# A nanobody against a Bacillaceae glutaredoxin subunit

The target is the glutaredoxin subunit of a class Ib ribonucleoside-diphosphate reductase from Bacillaceae, possibly just one domain of it. The site combines a short helix with the loops beside it.

Target sequence: MTKQSVTIYSHDQSQKSQRLKEQLDVWGVNYKEKNITDNPNYLLELQKQGVFATPAIFIDDTCIEGLQLDRIKHELQI

Starting nanobody (VHH), 119 residues: QVQLQESGGGLVQAGGSLRLSCAASGTISPLSVTGWYRQAPGKQREWVAGILIGGNTGYADFVKGRFTISRDNAKNTVFLQMNSLKPEDTAVYYCNRRNLLDDVGDPPWGKGTQVTVSS

The predicted pose of the binder on its target:
Amino acid sequence: MTKQSVTIYSHDQSQKSQRLKEQLDVWGVNYKEKNITDNPNYLLELQKQGVFATPAIFIDDTCIEGLQLDRIKHELQI
Amino acid sequence: QVQLQESGGGLVQAGGSLRLSCAASGTISPLSVTGWYRQAPGKQREWVAGILIGGNTGYADFVKGRFTISRDNAKNTVFLQMNSLKPEDTAVYYCNRRNLLDDVGDPPWGKGTQVTVSS
């Protein structure tokens, strides 16, 4: 089985970020979290990548903005 | 709704300087981030620099200390000071501002401001 690299960008004030993390936990997905509240420079990383919202999830090289759970599940192959 | 207007472009000789302005109308969220982008003919639009409400800044690698992004919150305006300009900097420059919480999709882009650097 091929392991995917999963990274999320989150913010403590974002309810959608909390919901994304909860859903990934239910699915048993391991991920790295870049929390913008902890380090605001993560916003500049998102801007450099053309990402304009949180949460954002990167699955390998694919970026999905927001709570697009069906797309995320498909990309994770689960 | 926020409308953004770019200005300050023009024709300048290599080694010269220009100061671009990005004026916003309407209410600005304290969680917004503002960026400068550029697009040369036949190329994809690329990020140049960004500034957070808290004052943190970031720059693309090609900037190499030549450009400075800054903000005047009293006038709701973001600037890009461009020094040591090269012909490779010739492009239409765009600004964009987004509230990162719960906003999705591409932002509306304005007309931009043309920067032309001659040899």

Every structure and outcome here comes from computation rather than measurement. Numbering runs sequentially along each chain, not by an antibody scheme.

At the start, the binder's CDR2 meets the target helix: L52 rests against P40, L43 and L44, and N56 hydrogen-bonds to N41. Framework residue W47 lies against the target's Q47 and K48. In the target's loops, F52 is surrounded by the binder's Y37, R98, L100, P107 and W109, and H11 meets the binder's L101. Each variant is made from, and compared with, the best design so far, called the working design.

## CDR3 at the loops and CDR2 at the helix

The swap V104A, in CDR3, leaves predicted affinity about the same. Valine only grazes the target's A53, and alanine does likewise, so the two methyl groups removed seem to contribute little.

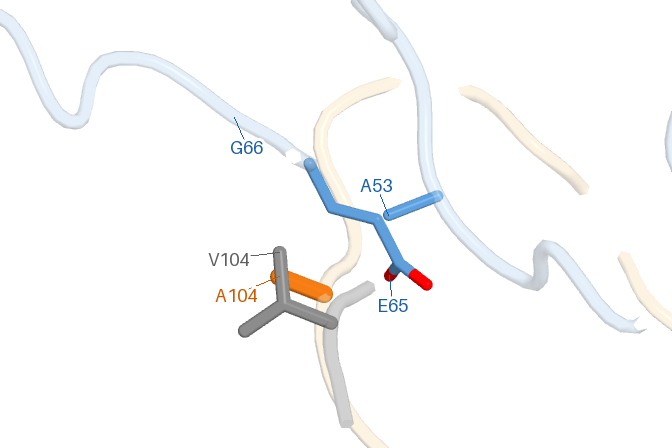
V104A near the target's A53, E65 and G66, with the old side chain in gray, the new one in orange and target residues in blue. Each close-up shows one of several predicted models, with close polar atoms joined by dashes; the text follows the consensus of the predictions, so the two can differ.

With L52F + G58R, both in CDR2, the variant is expected to be a far weaker binder. Beforehand, L52 fits against the target's P40, L43 and L44, and G58 just reaches L44. The variant cannot be placed reliably on the target, so its contacts are unknown. Both swaps add bulk facing the helix, which makes crowding plausible, but this variant cannot divide the blame between them.

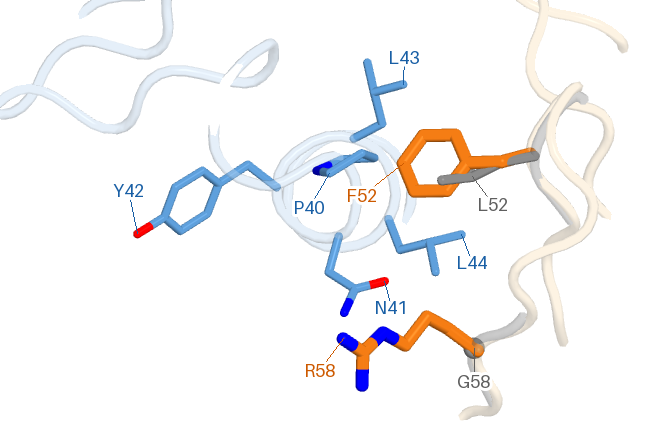
L52F + G58R laid onto the earlier design's pose, beside target residues P40 to L44.

N96M, at the base of CDR3, makes no real difference to predicted affinity. Asparagine has no lasting contact with the target, whereas methionine reaches the target's F52, and the binder's Y37 gains a hydrogen bond to the backbone of Q47. Methionine is generally a good partner for an aromatic ring, and the contacts do not explain why no benefit follows.

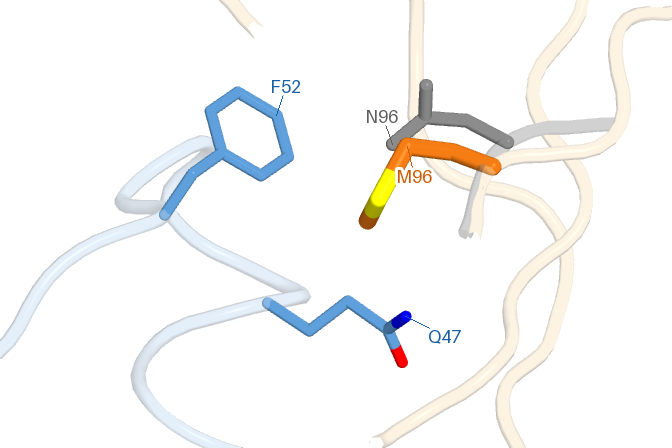
N96M with the target's Q47 and F52.

The CDR3 variant L100D is expected to bind about as well as the working design. Leucine lies against the target's L43 and F52, while the short, charged aspartate finds no steady partner. Neighbouring binder residues may compensate: L101 now meets L43 and forms a backbone-to-backbone hydrogen bond with T54, and D106 settles against F52.

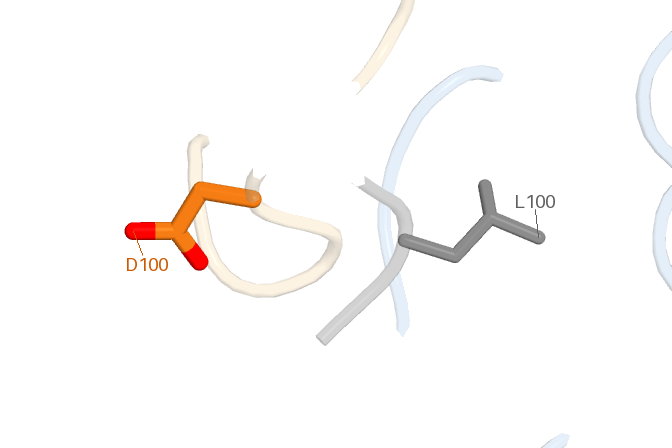
L100D, with the old binder laid onto the new pose and no target residue close enough to be drawn.

With L52M, predicted affinity decreases. Leucine's fit against the target's P40, L43 and L44 gives way to a complex too uncertain to read contacts from. Methionine is also hydrophobic, so its longer, unbranched and more flexible shape is a likelier cause than polarity.

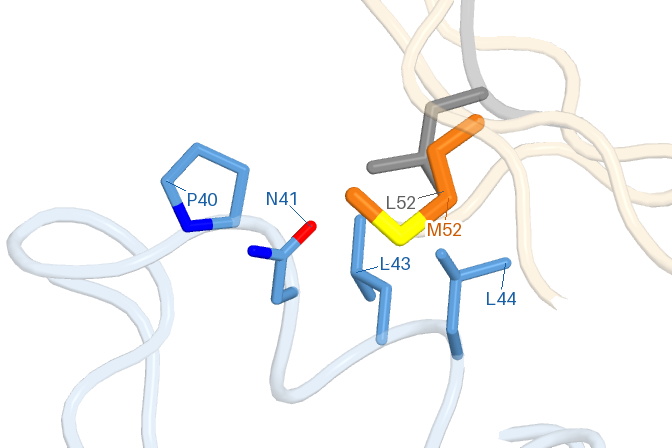
L52M laid onto the earlier design's pose, with the target's P40, N41, L43 and L44.

One position earlier in CDR2, I51T leaves predicted affinity essentially unchanged. Either side chain makes only glancing contact with the target's L44 and Q47, which may be why a smaller, more polar residue is tolerated.

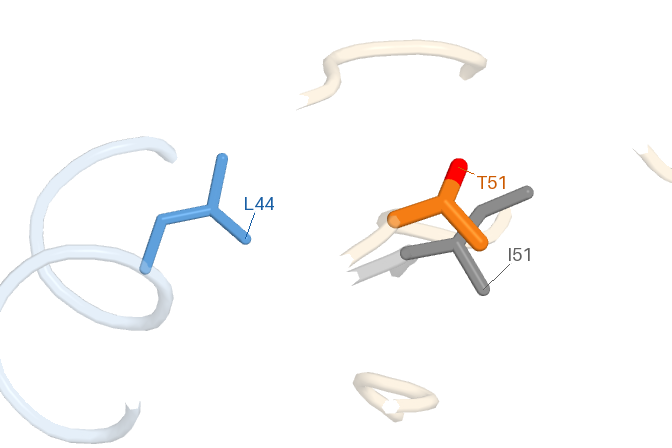
I51T beside the target's L44.

G50D, also in CDR2, is expected to be a much weaker binder. Glycine sits just within reach of the target's L44 and Q47, and with aspartate no dependable binding arrangement emerges. A reasonable inference is that there is little room for a side chain, or that a charge is costly to bury here. A single swap cannot separate the two.

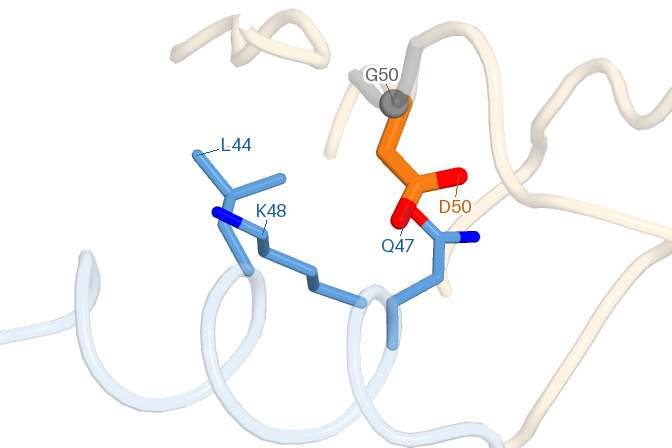
G50D laid onto the earlier design's pose, with the target's L44, Q47 and K48.

For T57V, predicted affinity holds steady. The swap replaces a hydroxyl with a methyl while keeping the shape, but this CDR2 position only brushes the target's L44 before and after. The extra hydrophobic surface apparently goes unused.

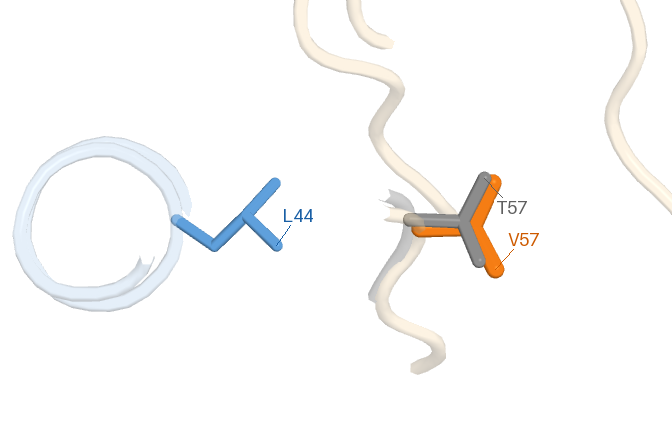
T57V beside the target's L44.

In CDR3, L101W is expected to bind about as strongly as the working design. Leucine rests on the target's H11, whereas the larger tryptophan keeps no consistent contact. This suggests that the leucine's contact with H11 carries little weight.

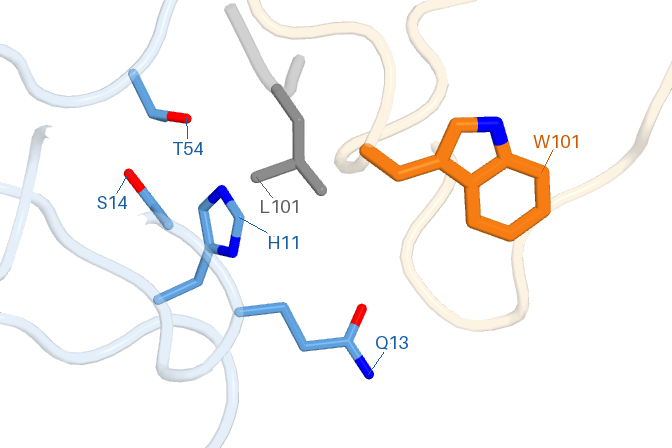
L101W with the target's H11, Q13, S14 and T54.

Further along the loop, G105Y has no appreciable effect on predicted affinity. Glycine skims the target's F52 and E65, and tyrosine lays its side chain against A53 and E65. The added contact may be too peripheral to matter, or may be offset by the loss of glycine's backbone freedom.

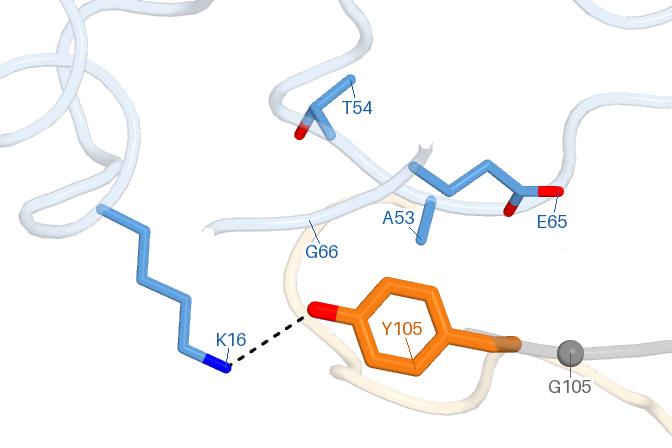
G105Y with the target's K16, A53, T54, E65 and G66.

Back in CDR2, L52I keeps predicted affinity level. Isoleucine covers the same target residues as leucine: P40, L43 and L44. Set beside the methionine result, this suggests that the patch suits a compact, branched aliphatic side chain. No swap has been kept so far, and the working design is still the starting nanobody.

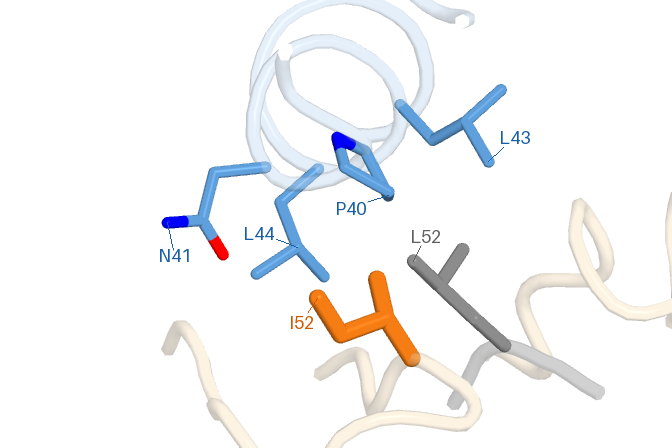
L52I with the target's P40, N41, L43 and L44.

## Where the helix meets the F52 loop

T34D + L100Q pairs a CDR1 swap with a CDR3 swap, and predicted affinity increases. T34 has only marginal contact with the target's Q47, while D34 hydrogen-bonds to it through its own backbone. At position 100, glutamine gives up leucine's contact with the target's F52 but stays against L43. It also hydrogen-bonds to both the side chain and backbone of T54, and its own backbone bonds to H11. Elsewhere, the binder's L52 picks up contact with N41.

Glutamine is longer than the aspartate tried earlier, is uncharged, and can donate as well as accept hydrogen bonds, which may suit this partly polar surface. Neither swap is tested alone, however, so the gain belongs to the pair. Both enter the working design.

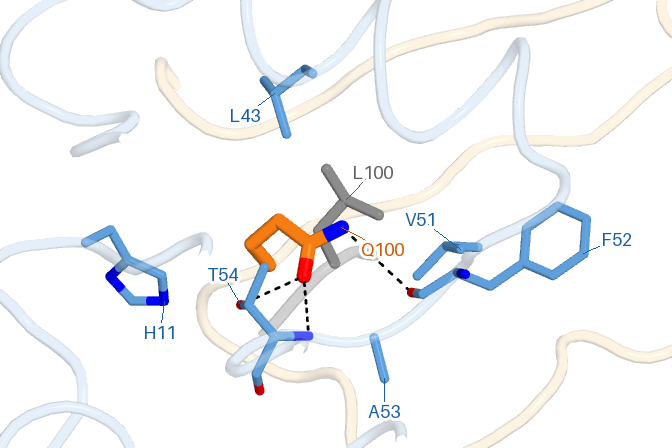
The L100Q swap with the target's H11, L43, V51, F52, A53 and T54.

The variant Q100Y is expected to be a stronger binder than this new working design. Where glutamine leans on the target's L43, tyrosine lies against L43, L46, F52 and A53. Its hydroxyl hydrogen-bonds to Q47 and the backbone of V51, replacing glutamine's side-chain bonds to T54, while its backbone bonds to H11 and T54. A ring with a polar tip seems well matched to this junction, covering the nonpolar surface between helix and loop and finding hydrogen-bond partners on both.

The surroundings shift too. The binder's Y37 gains a hydrogen bond to the target's Q47, and its D61 forms a salt bridge with K48. The binder's D34 loses its bond to Q47, and P107 loses its contact with F52. Y100 is carried forward alongside D34.

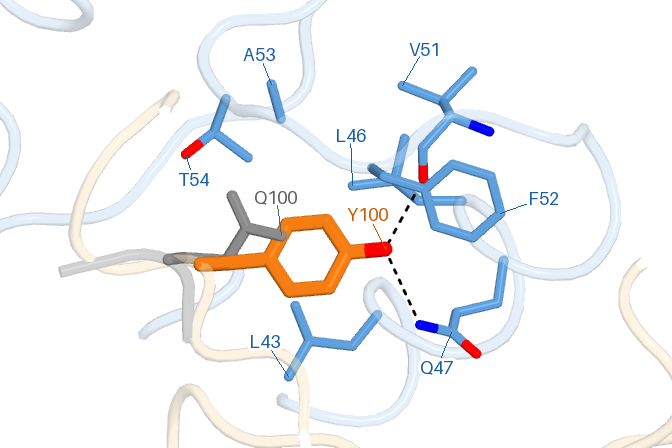
Q100Y with the target's L43, L46, Q47 and V51 to T54.

When L52F is made alone in the working design, predicted affinity decreases sharply. Leucine reaches the target's P40, L43 and L44, but phenylalanine keeps only P40 and L43. The binder's Y100 also loses its hydrogen bonds to H11 and Q47, and new contacts from L101 to the target's S14 and from P107 to the target's F52 evidently do not make up for the losses. The rigid ring probably fits the helix poorly and disturbs how the rest of the binder sits.

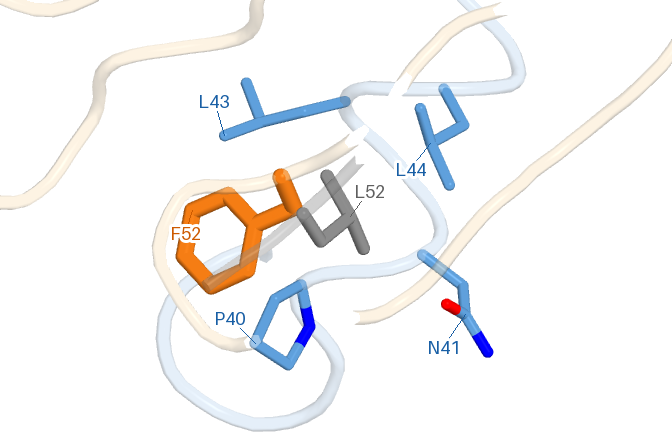
L52F with the target's P40, N41, L43 and L44.

With R98F in CDR3, predicted affinity increases. Both arginine and phenylalanine lie against the target's F52, so the partner is the same and the chemistry differs. A neutral ring probably suits this aromatic cluster better than a flexible, charged side chain that is costly to take out of water. The binder's P107 also regains its contact with F52. F98 joins D34 and Y100 in the working design.

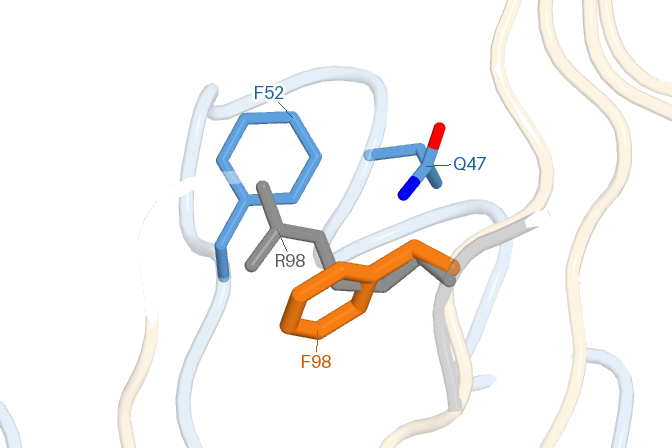
R98F with the target's Q47 and F52.

## The helix face and the rim of the site

Made in this working design, L52M is expected to be a weaker binder. Methionine keeps leucine's contacts with the target's P40, L43 and L44 and adds N41. The target's Q47 gains hydrogen bonds from the binder's W47 and the backbone of D34 but loses the one from Y100, and the salt bridge from the binder's D61 to K48 disappears. Touching more of the helix need not mean fitting it better: the longer side chain may shift the binder away from more useful interactions. L52 stays.

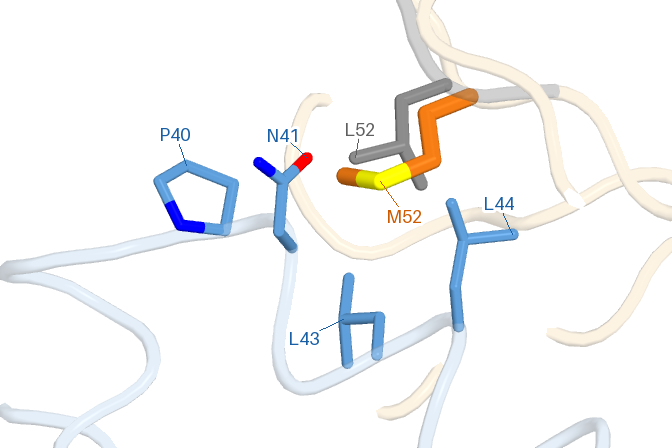
L52M with the target's P40, N41, L43 and L44.

N56Q, in CDR2, leaves predicted affinity about where it is. Asparagine hydrogen-bonds to the target's N41, whereas glutamine, one methylene longer, only grazes N41 and L44. The bond seems to be worth little, perhaps because water can replace it at the edge of the site. The swap is not kept.

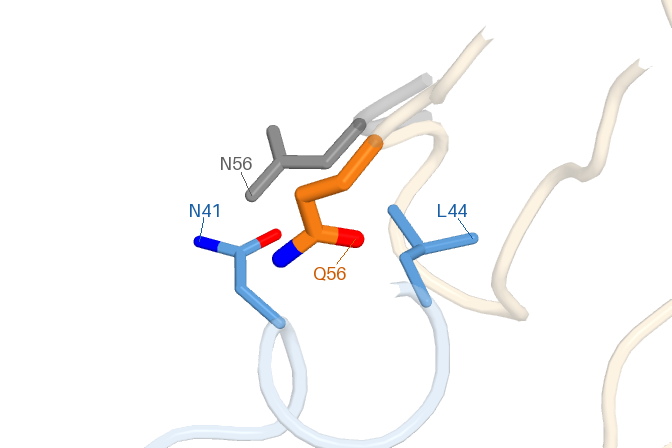
N56Q with the target's N41 and L44.

The CDR3 variant V104I is expected to be neither a stronger nor a weaker binder. Valine lightly touches the target's F52, A53 and G66, and isoleucine makes firmer contact with G66. Together with the earlier alanine variant, this suggests that modest changes in size matter little here. V104 stays.

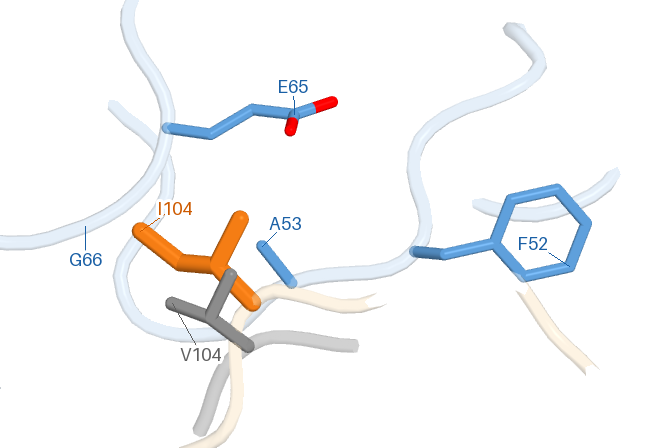
V104I with the target's F52, A53, E65 and G66.

## The whole interface

The best design overall carries T34D + R98F + L100Y, with position 100 reached by way of glutamine. It is expected to be a far stronger binder than the starting nanobody, and its interface is predicted with confidence.

Final sequence: QVQLQESGGGLVQAGGSLRLSCAASGTISPLSVDGWYRQAPGKQREWVAGILIGGNTGYADFVKGRFTISRDNAKNTVFLQMNSLKPEDTAVYYCNRFNYLDDVGDPPWGKGTQVTVSS

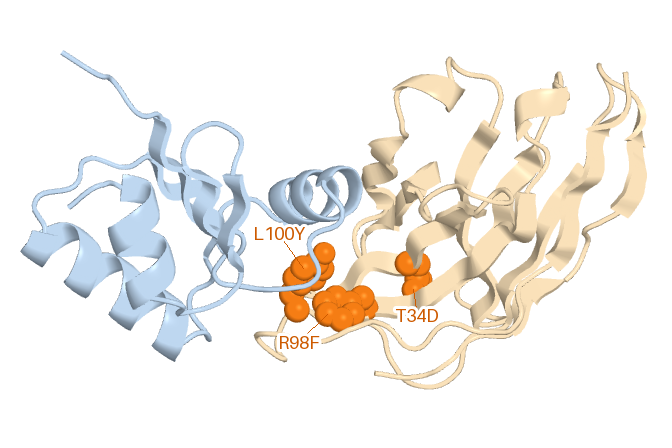
The whole final complex, with the target in pale blue, the binder in pale orange and the side chains that differ from the start as orange spheres.

The predictions favor a binder that holds both the target's helix and its F52 loop. Tyrosine is the best residue tried at binder position 100, where it bridges the two, with its ring against L43, L46, F52 and A53 and its hydroxyl bonded to Q47 and the V51 backbone. Around the target's F52, they favor a largely aromatic enclosure, with phenylalanine at binder position 98 joining Y37, P107 and W109. On the helix, binder position 52 does best with a branched aliphatic residue, leucine or isoleucine.

In the final model, the binder's W47 and D61 support this core at the target's Q47 and K48, and its D103 and G105 pair backbone to backbone with T54 and F52. The separate value of these contacts is untested, as is that of D34. The swaps tried at binder positions 51, 56, 57, 96, 101, 104 and 105 change little, even when they add contact.

What the predictions disfavor lies in CDR2, facing the helix: phenylalanine or methionine at position 52, and aspartate in place of G50. G58R appears only alongside L52F, so its own effect is unknown. The favored pattern keeps this face compact and places aromatic side chains at positions 98 and 100.